The target is an F-box domain-containing protein from Digenea, and the sequence may be one domain of it.

Target sequence: MITRLPDKLLLRVFAYLSHVELCTIARVCKQWRRLAYDSSLWQALNLRLEYGGIFVRSIDDLLNLIHQRSGSGLRRIELSSDFITIPVLEELGNRCPSLRSLTLDFSNAMQLHDFNELAAFPSSLHYLCICLSDVIFMEGLMRKIYSCLSSVEILHLIGKFCWTVSGSNMND

Starting nanobody, numbered sequentially along the chain: QVQLVESGGGLVQPGRSLRLSCAASGYTFNIFLRAWYRQAPGKQRELVASIFSDGLTHYADSVKGRFTISRDNGKNTVYLQMNSLKPEDTAVYYCNVDFGDYWGQGTQVTVSS

Computed backbone of the complex, before any changes:
């Protein structure tokens, strides 16, 4: 094997692959690993396994994934309840200025979440989706999120009833 | 690179209809949201209608019941059916994908008597 394919051609081919497939082909060689982890392929992350997301073991591994693969260009992230934590949200607020779409899926949460000490939150969101659970809904959460959201065009609340609010009507 | 090409605009009388089309290229996979925006002279660009990958739609209050967004997944095309047009609908209409920074030239819609 003496001749490698050009980086531009490979990157165009890799853009058709899922993140699971990209992780698989990253094992082929150093060139393919570098290109499969090119940040342009990692601008939308889905951590919700039941909706086709990727498996991540821990909060530290997620923070490393964001830092090393997505970088400052991350545009969309979907978080399952295990990852909706102050460290993760602050990382998104401090290091992901391009983030436009955020999904916070609390539907499987088993305990209360307290965000009163949250110091940073993504400030340039256009879309925010919150999947609610009876266990974790707190008035303080919505007020904290709302006070940080000046750019949201669509707020999507999902619980027993689907609730959608446009930017012209931000009352929940 | 993303390319967005809008078409279907024109001059029409109040109460008439137009259908806008947008062809997108360079975003053939994993598109989360397709949207129509409009910008009237001297005003900021505003969201008019959006359609999510699961088919859920959103509309600005000013166009609810009059405009319908739809898509053709096979052609990577999004449409805006605009009925009962009013002078205040006069604007350049733009499509956009996933709240992206890339914008086409847009298509002019003018509603006047």
């Amino acid at each position: 094997m003496i001749t490698r394919l050009p980086d531009k051609l490979l990157l165009r081919v890799f853009a058709y692959l899922s993140h699971v497939e990209l992780c698989t082909i990253a094992r082929v060689c150093k060139q393919w690993r570098r290109l499969a982890y090119d940040s342009s392929l990692w601008q939308a992350l889905n951590l919700r396994l039941e909706y086709g997301g990727i498996f991540v073991r821990s909060i530290d591994d997620l923070l490393n994934l964001i830092h090393q693969r997505s970088g400052s260009g991350l545009r969309r992230i979907e978080l399952s309840s295990d990852f909706i934590t102050i460290p993760v949200l602050e990382e998104l607020g401090n290091r992901c200025p391009s983030l436009r779409s955020l999904t916070l899926d609390f539907s499987n949460a088993m305990q209360l979440h307290d965000f009163n000490e949250l110091a940073a939150f993504p400030s340039s969101l256009h879309y925010l989706c919150i999947c609610l659970s009876d266990v974790i809904f707190m008035e303080g959460l919505m007020r904290k999120i709302y006070s940080c959201l000046s750019s949201v065009e669509i707020l999507h609340l999902i619980g027993k009833f689907c609730w959608t609010v446009s930017g012209s009507n931000m009352n929940d | 690179q993303v390319q967005l090409v809008e078409s279907g605009g024109g001059l029409v009388q109040p109460g008439r209809s137009l259908r806008l089309s947008c062809a997108a290229s360079g975003y053939t996979f994993n598109i989360f949201l397709r949207a129509w925006y409009r910008q009237a002279p001297g005003k900021q660009r505003e969201l008019v209608a959006s359609i999510f990958s699961d088919g859920l739609t959103h509309y600005a209050d000013s166009v609810k019941g009059r405009f319908t967004i739809s898509r053709d997944n096979g052609k990577n095309t999004v449409y805006l059916q605009m009925n009962s047009l009013k002078p205040e609908d006069t604007a350049v209409y733009y499509c956009n994908v996933d709240f992206g920074d890339y914008w086409g030239q847009g298509t002019q819609v003018t509603v006047s008597s």

Every structure and every binding outcome described here is computed, not measured.

### Design 1: H58F + F99M

H58F in CDR2 and F99M in CDR3 are made together, and the design ranks far lower than the start. Before the edits, H58 lies against the target's I154 and T164. F99 packs among R100, H126, Y127 and E153, while its backbone hydrogen-bonds to R75. With both edits, the model no longer places the nanobody reliably. Losing the aromatic ring at 99 may matter, but the pair cannot be separated. The start remains the best design so far.

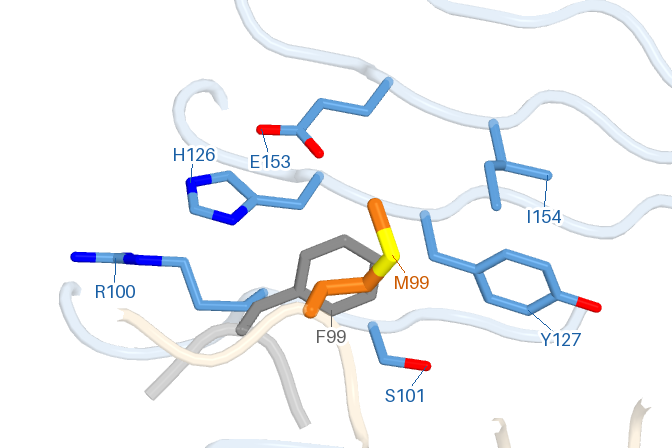
Close-up of F99M, with the old side chain in gray, the new one in orange and target residues R100, S101, H126, Y127, E153 and I154 in blue. Only one of the repeated predictions is pictured each time, with dashes for its possible hydrogen bonds; the text counts only contacts that most of the models share.

### Design 2: F29I + F32G

Two CDR1 edits, F29I and F32G, give a design strongly disfavored by the calculation. In the start, F29 rests on the target's Y16, and F32 covers R76 and Y127. Afterwards there is no trustworthy placement to read contacts from. Glycine has no side chain to fill the space F32 occupied, which probably hurts, though F29I may contribute too. The start is kept.

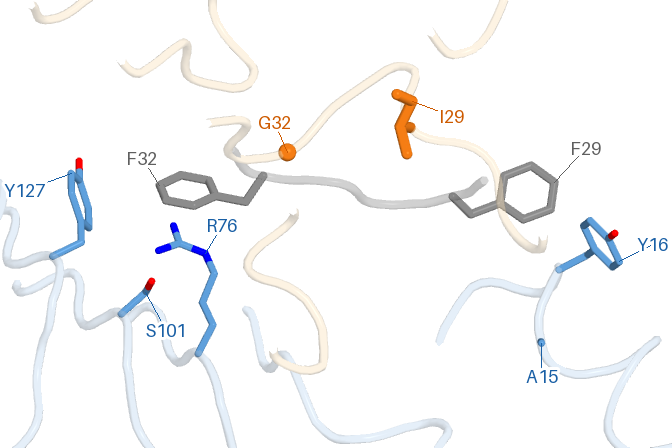
Close-up of F29I and F32G, laid onto the earlier design's pose, with target residues A15, Y16, R76, S101 and Y127.

### Design 3: F32A

Here F32A is the only edit, and the design is predicted to bind far worse. The phenylalanine sits in CDR1 against the target's R76 and Y127; with alanine, the predicted complex loses its definition. Because nothing else changes, the drop belongs to this position. The likely reason is size: alanine's single methyl group cannot replace an aromatic ring over these two residues. The start still stands as the best design so far.

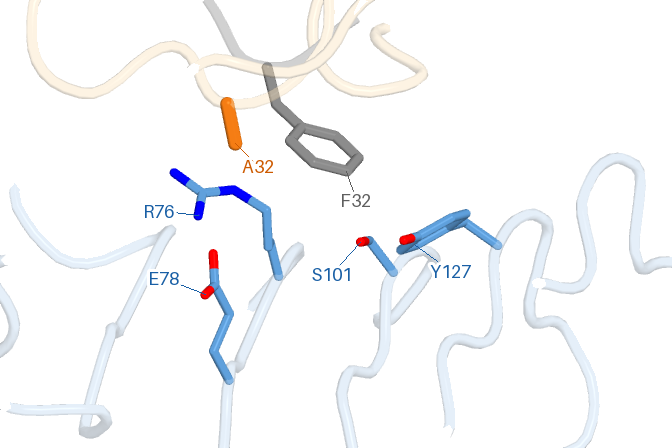
Close-up of F32A, with target residues R76, E78, S101 and Y127.

### Design 4: G26D

G26D, at the beginning of CDR1, leaves the predicted ranking essentially unchanged. Neither the glycine nor the aspartate makes a lasting contact with the target, so the added negative charge seems to have no partner there to help or harm it. The edit is not carried forward.

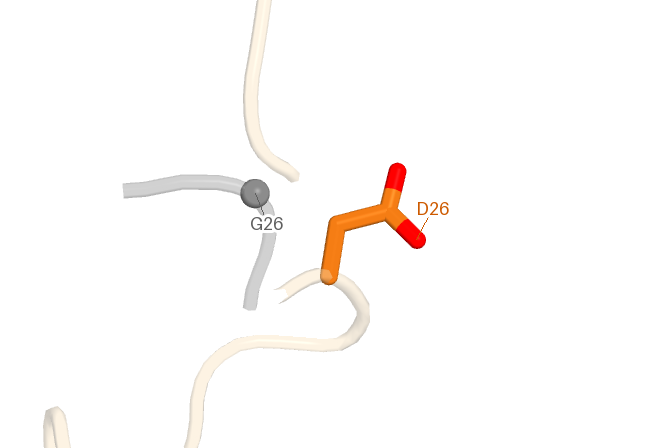
Close-up of G26D, where no target residue is near enough to be drawn.

### Design 5: Y27W + F29L

Y27W and F29L, both in CDR1, are combined, and the design ranks higher than the start. Y27 had no lasting contact, whereas W27 now lies on the target's A15. L29 keeps the contact with Y16 and adds A15. Elsewhere, the binder's D101 gives up its salt bridge with R75. More nonpolar surface over the A15 and Y16 patch may outweigh that loss, but the two edits share any credit. Both are carried forward.

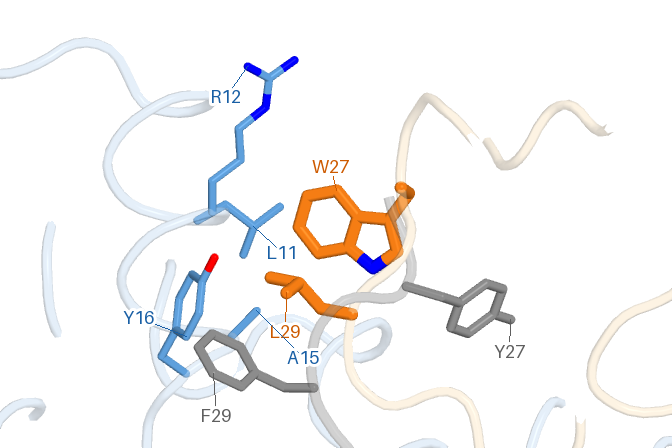
Close-up of Y27W and F29L, with target residues L11, R12, A15 and Y16.

### Design 6: F32W + D98S

With F32W in CDR1 and D98S in CDR3, the design falls far below the best so far. F32 had packed on the target's R76 and Y127, and D98 had only grazed R75 and R100. The edited nanobody has no dependable predicted placement. Tryptophan is aromatic but larger than phenylalanine, so it may not fit the same space; the loss of negative charge at 98 could also play a part. Neither edit is kept.

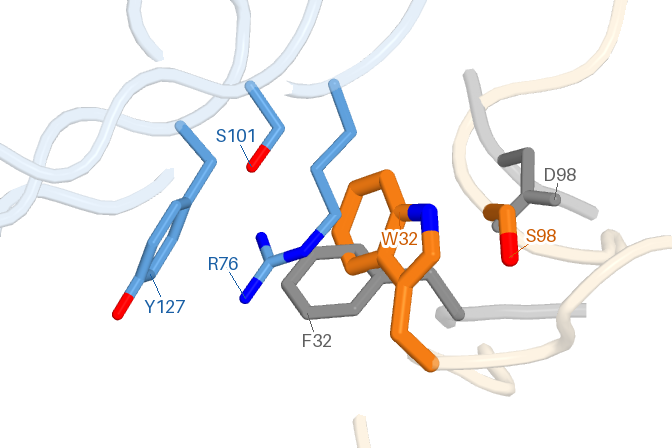
Close-up of F32W and D98S, with target residues R76, S101 and Y127.

### Design 7: H58D

A single CDR2 edit, H58D, is favored by the calculation. In the best design so far, H58 touches only the target's T164. D58 keeps that contact and is modelled with hydrogen bonds to both H156 and T164. A small, negatively charged side chain plausibly suits these polar neighbors better than histidine does. H58D becomes part of the best design so far.

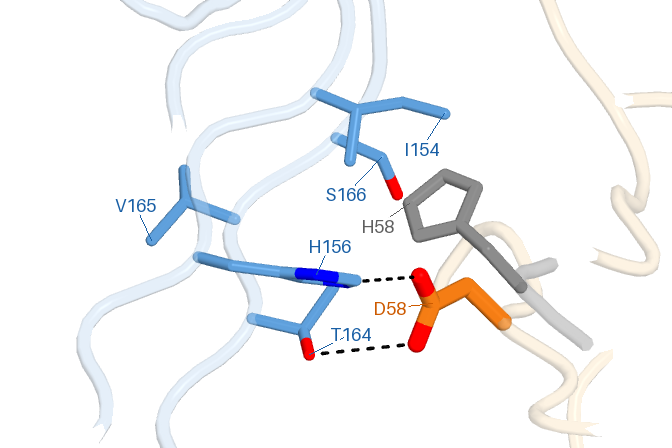
Close-up of H58D, with target residues I154, H156, T164, V165 and S166.

### Design 8: L29R + F99W

L29R in CDR1 and F99W in CDR3 together produce a far lower rank. R29 still lies on the target's Y16 but loses A15. W99 keeps contacts with H126 and Y127, retains its backbone hydrogen bond to R100, and gains both contact with S101 and a hydrogen bond to E153. Richer contacts at 99 therefore do not rescue the design. One possible cause is the charge that arginine brings to a patch where nonpolar side chains had sat. The previous best is retained.

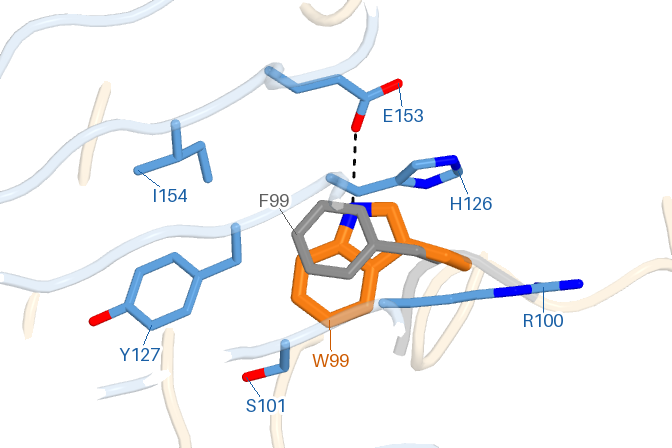
Close-up of F99W, with target residues R100, S101, H126, Y127, E153 and I154.

### Design 9: L29F + S50G

L29F restores the original phenylalanine in CDR1, while S50G changes CDR2; the combination is predicted to bind better. F29 covers the target's A15 and Y16, just as L29 did. S50 had only brushed I154, and G50 has no lasting contact. D58 meanwhile loses its contact and hydrogen bond with T164, keeping the one to H156. These contacts do not explain the gain, nor show which edit supplies it. Both edits enter the best design so far.

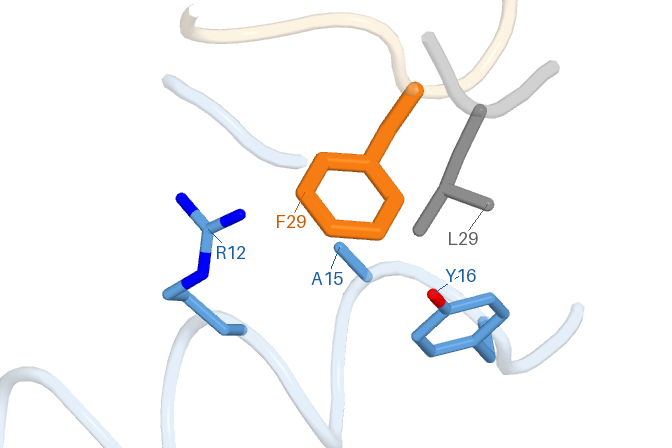
Close-up of L29F, with target residues R12, A15 and Y16.

### Design 10: N30E + L56T

N30E in CDR1 and L56T in CDR2 lower the predicted ranking, though not drastically. N30 had lightly touched the target's A15 and R76; E30 holds neither. Residue 56 makes the same marginal contact with H156 before and after. The wider change is nearby: W27 loses A15 and L41, and F29 loses A15. That thinner nonpolar contact may account for the decline, but the edits cannot be told apart. Neither is kept.

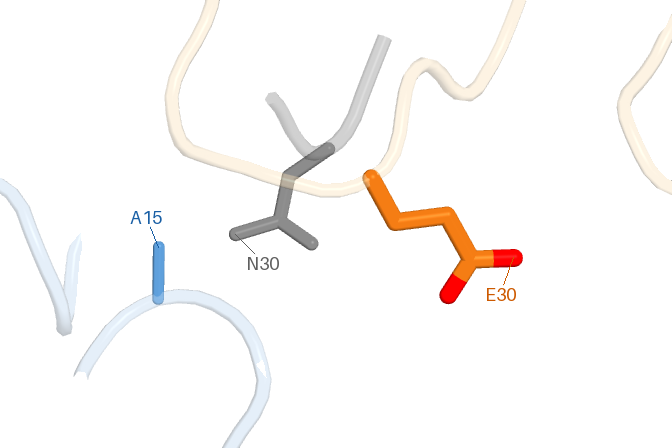
Close-up of N30E, with target residue A15.

### Design 11: F29N + L33Y

F29N and L33Y, two more CDR1 edits, send the design far down the ranking. N29 gains side-chain hydrogen bonds to the backbone of the target's A15 and Y16, but packs only on Y16. Y33 presses on I154, which L33 had scarcely reached, while D58 loses its hydrogen bond to H156. Polar asparagine may be a poor exchange for phenylalanine's nonpolar ring, even with new hydrogen bonds, though L33Y remains a possible culprit. The best design so far is unchanged.

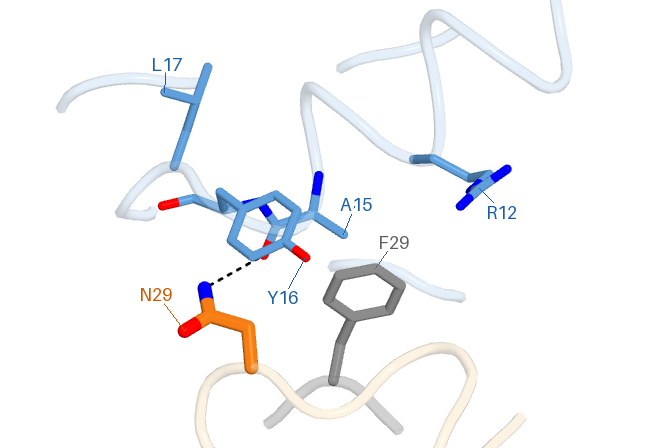
Close-up of F29N, with target residues R12, A15, Y16 and L17.

### Design 12: F99Q

F99Q, alone in CDR3, is heavily disfavored by the calculation. F99 had packed on the target's R100, H126, Y127 and E153, with a backbone hydrogen bond to R100. The modelled nanobody now docks differently: Q99 lies against L17, S18, H19 and L41, and its side chain hydrogen-bonds to the backbone of A15. Glutamine lacks the aromatic, nonpolar surface that probably helps hold the original arrangement. The edit is dropped.

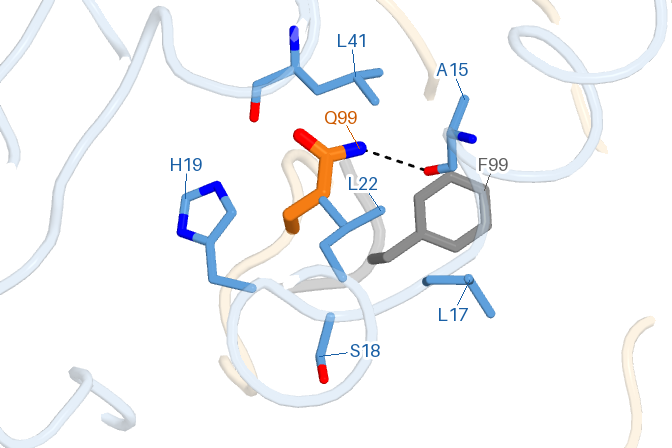
Close-up of F99Q, with the old binder laid onto the new pose and target residues A15, L17, S18, H19, L22 and L41.

### Design 13: G50S + D58H

G50S and D58H return two CDR2 positions to their starting residues, and the predicted rank drops sharply. S50 regains a faint touch on the target's I154. H58 packs on T164 and S166 and hydrogen-bonds to S166, but the bond D58 made to H156 is gone. Losing aspartate's negative charge beside H156 may be costly, consistent with the earlier gain from H58D, although G50S could contribute. Glycine and aspartate stay.

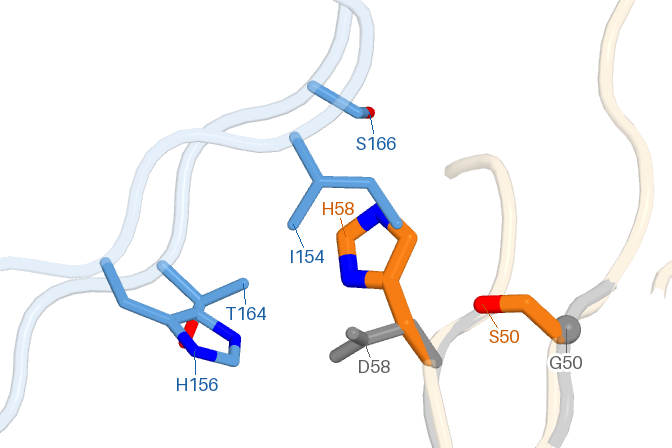
Close-up of G50S and D58H, with target residues I154, H156, T164 and S166.

### Design 14: D98E

D98E, a one-residue edit in CDR3, ranks lower than the best design so far. D98 had skimmed the target's R75 and R100; the longer E98 instead forms a salt bridge with R76. At the same time, W27 loses its contact with L41. Possibly the new charge pairing does not repay that nonpolar loss, but the contacts alone do not settle it. D98 is retained.

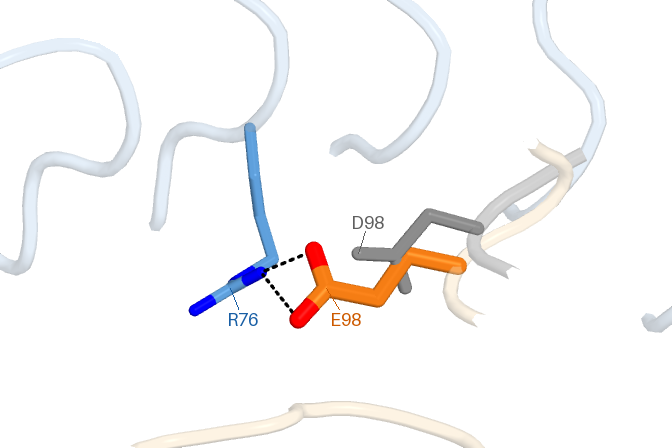
Close-up of D98E, with target residue R76.

### Design 15: D101G

Removing a CDR3 side chain with D101G makes predicted binding far worse. D101 had formed a salt bridge with the target's R100; with glycine, no credible placement emerges. Since this is the only edit, the fall traces to position 101, and the lost negative charge opposite an arginine is the likely reason. D101 stays.

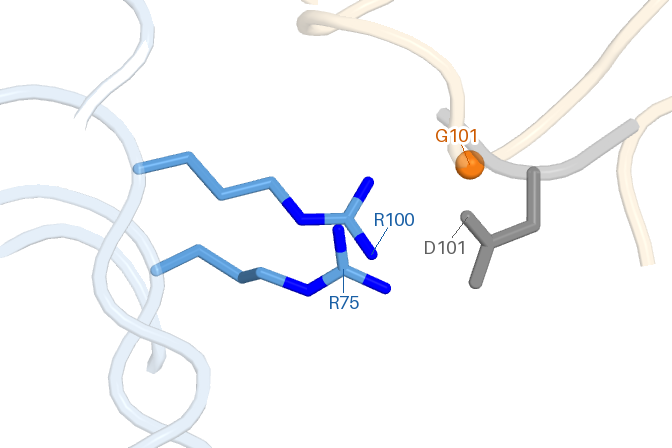
Close-up of D101G, laid onto the earlier design's pose, with target residues R75 and R100.

### Design 16: W27E + F52E

W27E in CDR1 and F52E in CDR2 together place the design far below the best so far. W27 had covered the target's A15 and L41, and F52 had packed on Y127, I154 and H156. After both edits, the model offers no convincing complex. Putting charged glutamates where large aromatic rings met largely nonpolar surroundings is a plausible cause, but the share owed to each is unknown. Neither edit is adopted.

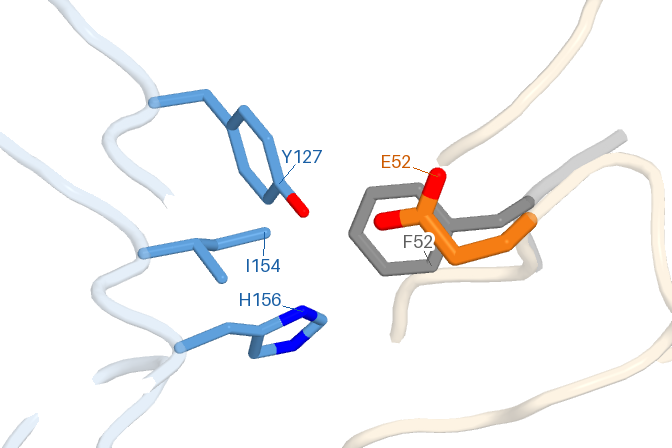
Close-up of F52E, laid onto the earlier design's pose, with target residues Y127, I154 and H156.

### The overall best and what this target wants

The overall best is the design reached with L29F + S50G. It differs from the start by Y27W, S50G and H58D, and is predicted to bind far better.

Final nanobody: QVQLVESGGGLVQPGRSLRLSCAASGWTFNIFLRAWYRQAPGKQRELVAGIFSDGLTDYADSVKGRFTISRDNGKNTVYLQMNSLKPEDTAVYYCNVDFGDYWGQGTQVTVSS

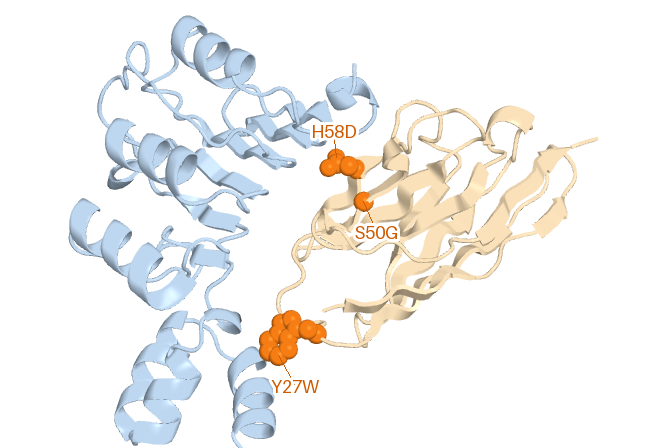
The whole final complex, with the target in pale blue, the binder in pale orange and the side chains that differ from the start as orange spheres.

The predictions favor a nonpolar CDR1 surface against the target's A15, Y16 and L41. Tryptophan at 27 and phenylalanine or leucine at 29 appear in the favored designs; arginine, asparagine and isoleucine at 29 appear only in poor ones, always beside another edit. Phenylalanine at 32, over R76 and Y127, has firmer support, because alanine alone is strongly disfavored.

In CDR3, F99 should stay aromatic and nonpolar: glutamine alone fails badly in the calculation, and even tryptophan does poorly, though alongside L29R. D101 supplies a negative charge for R100 that glycine cannot replace. At 98, aspartate is preferred to glutamate, despite glutamate's salt bridge.

In CDR2, aspartate at 58 is favored near H156. F52 appears useful across Y127, I154 and H156, but was tested only together with W27E. Glycine at 50 belongs to the best design, without proof that it helps by itself. Framework residues Y37 and L47 also touch the target, at E153 and I154, but were never varied.

The main things to avoid are shrinking F32, making position 99 polar and removing the charge at 101. A new hydrogen bond or salt bridge is not enough by itself: several designs gain one and still rank lower.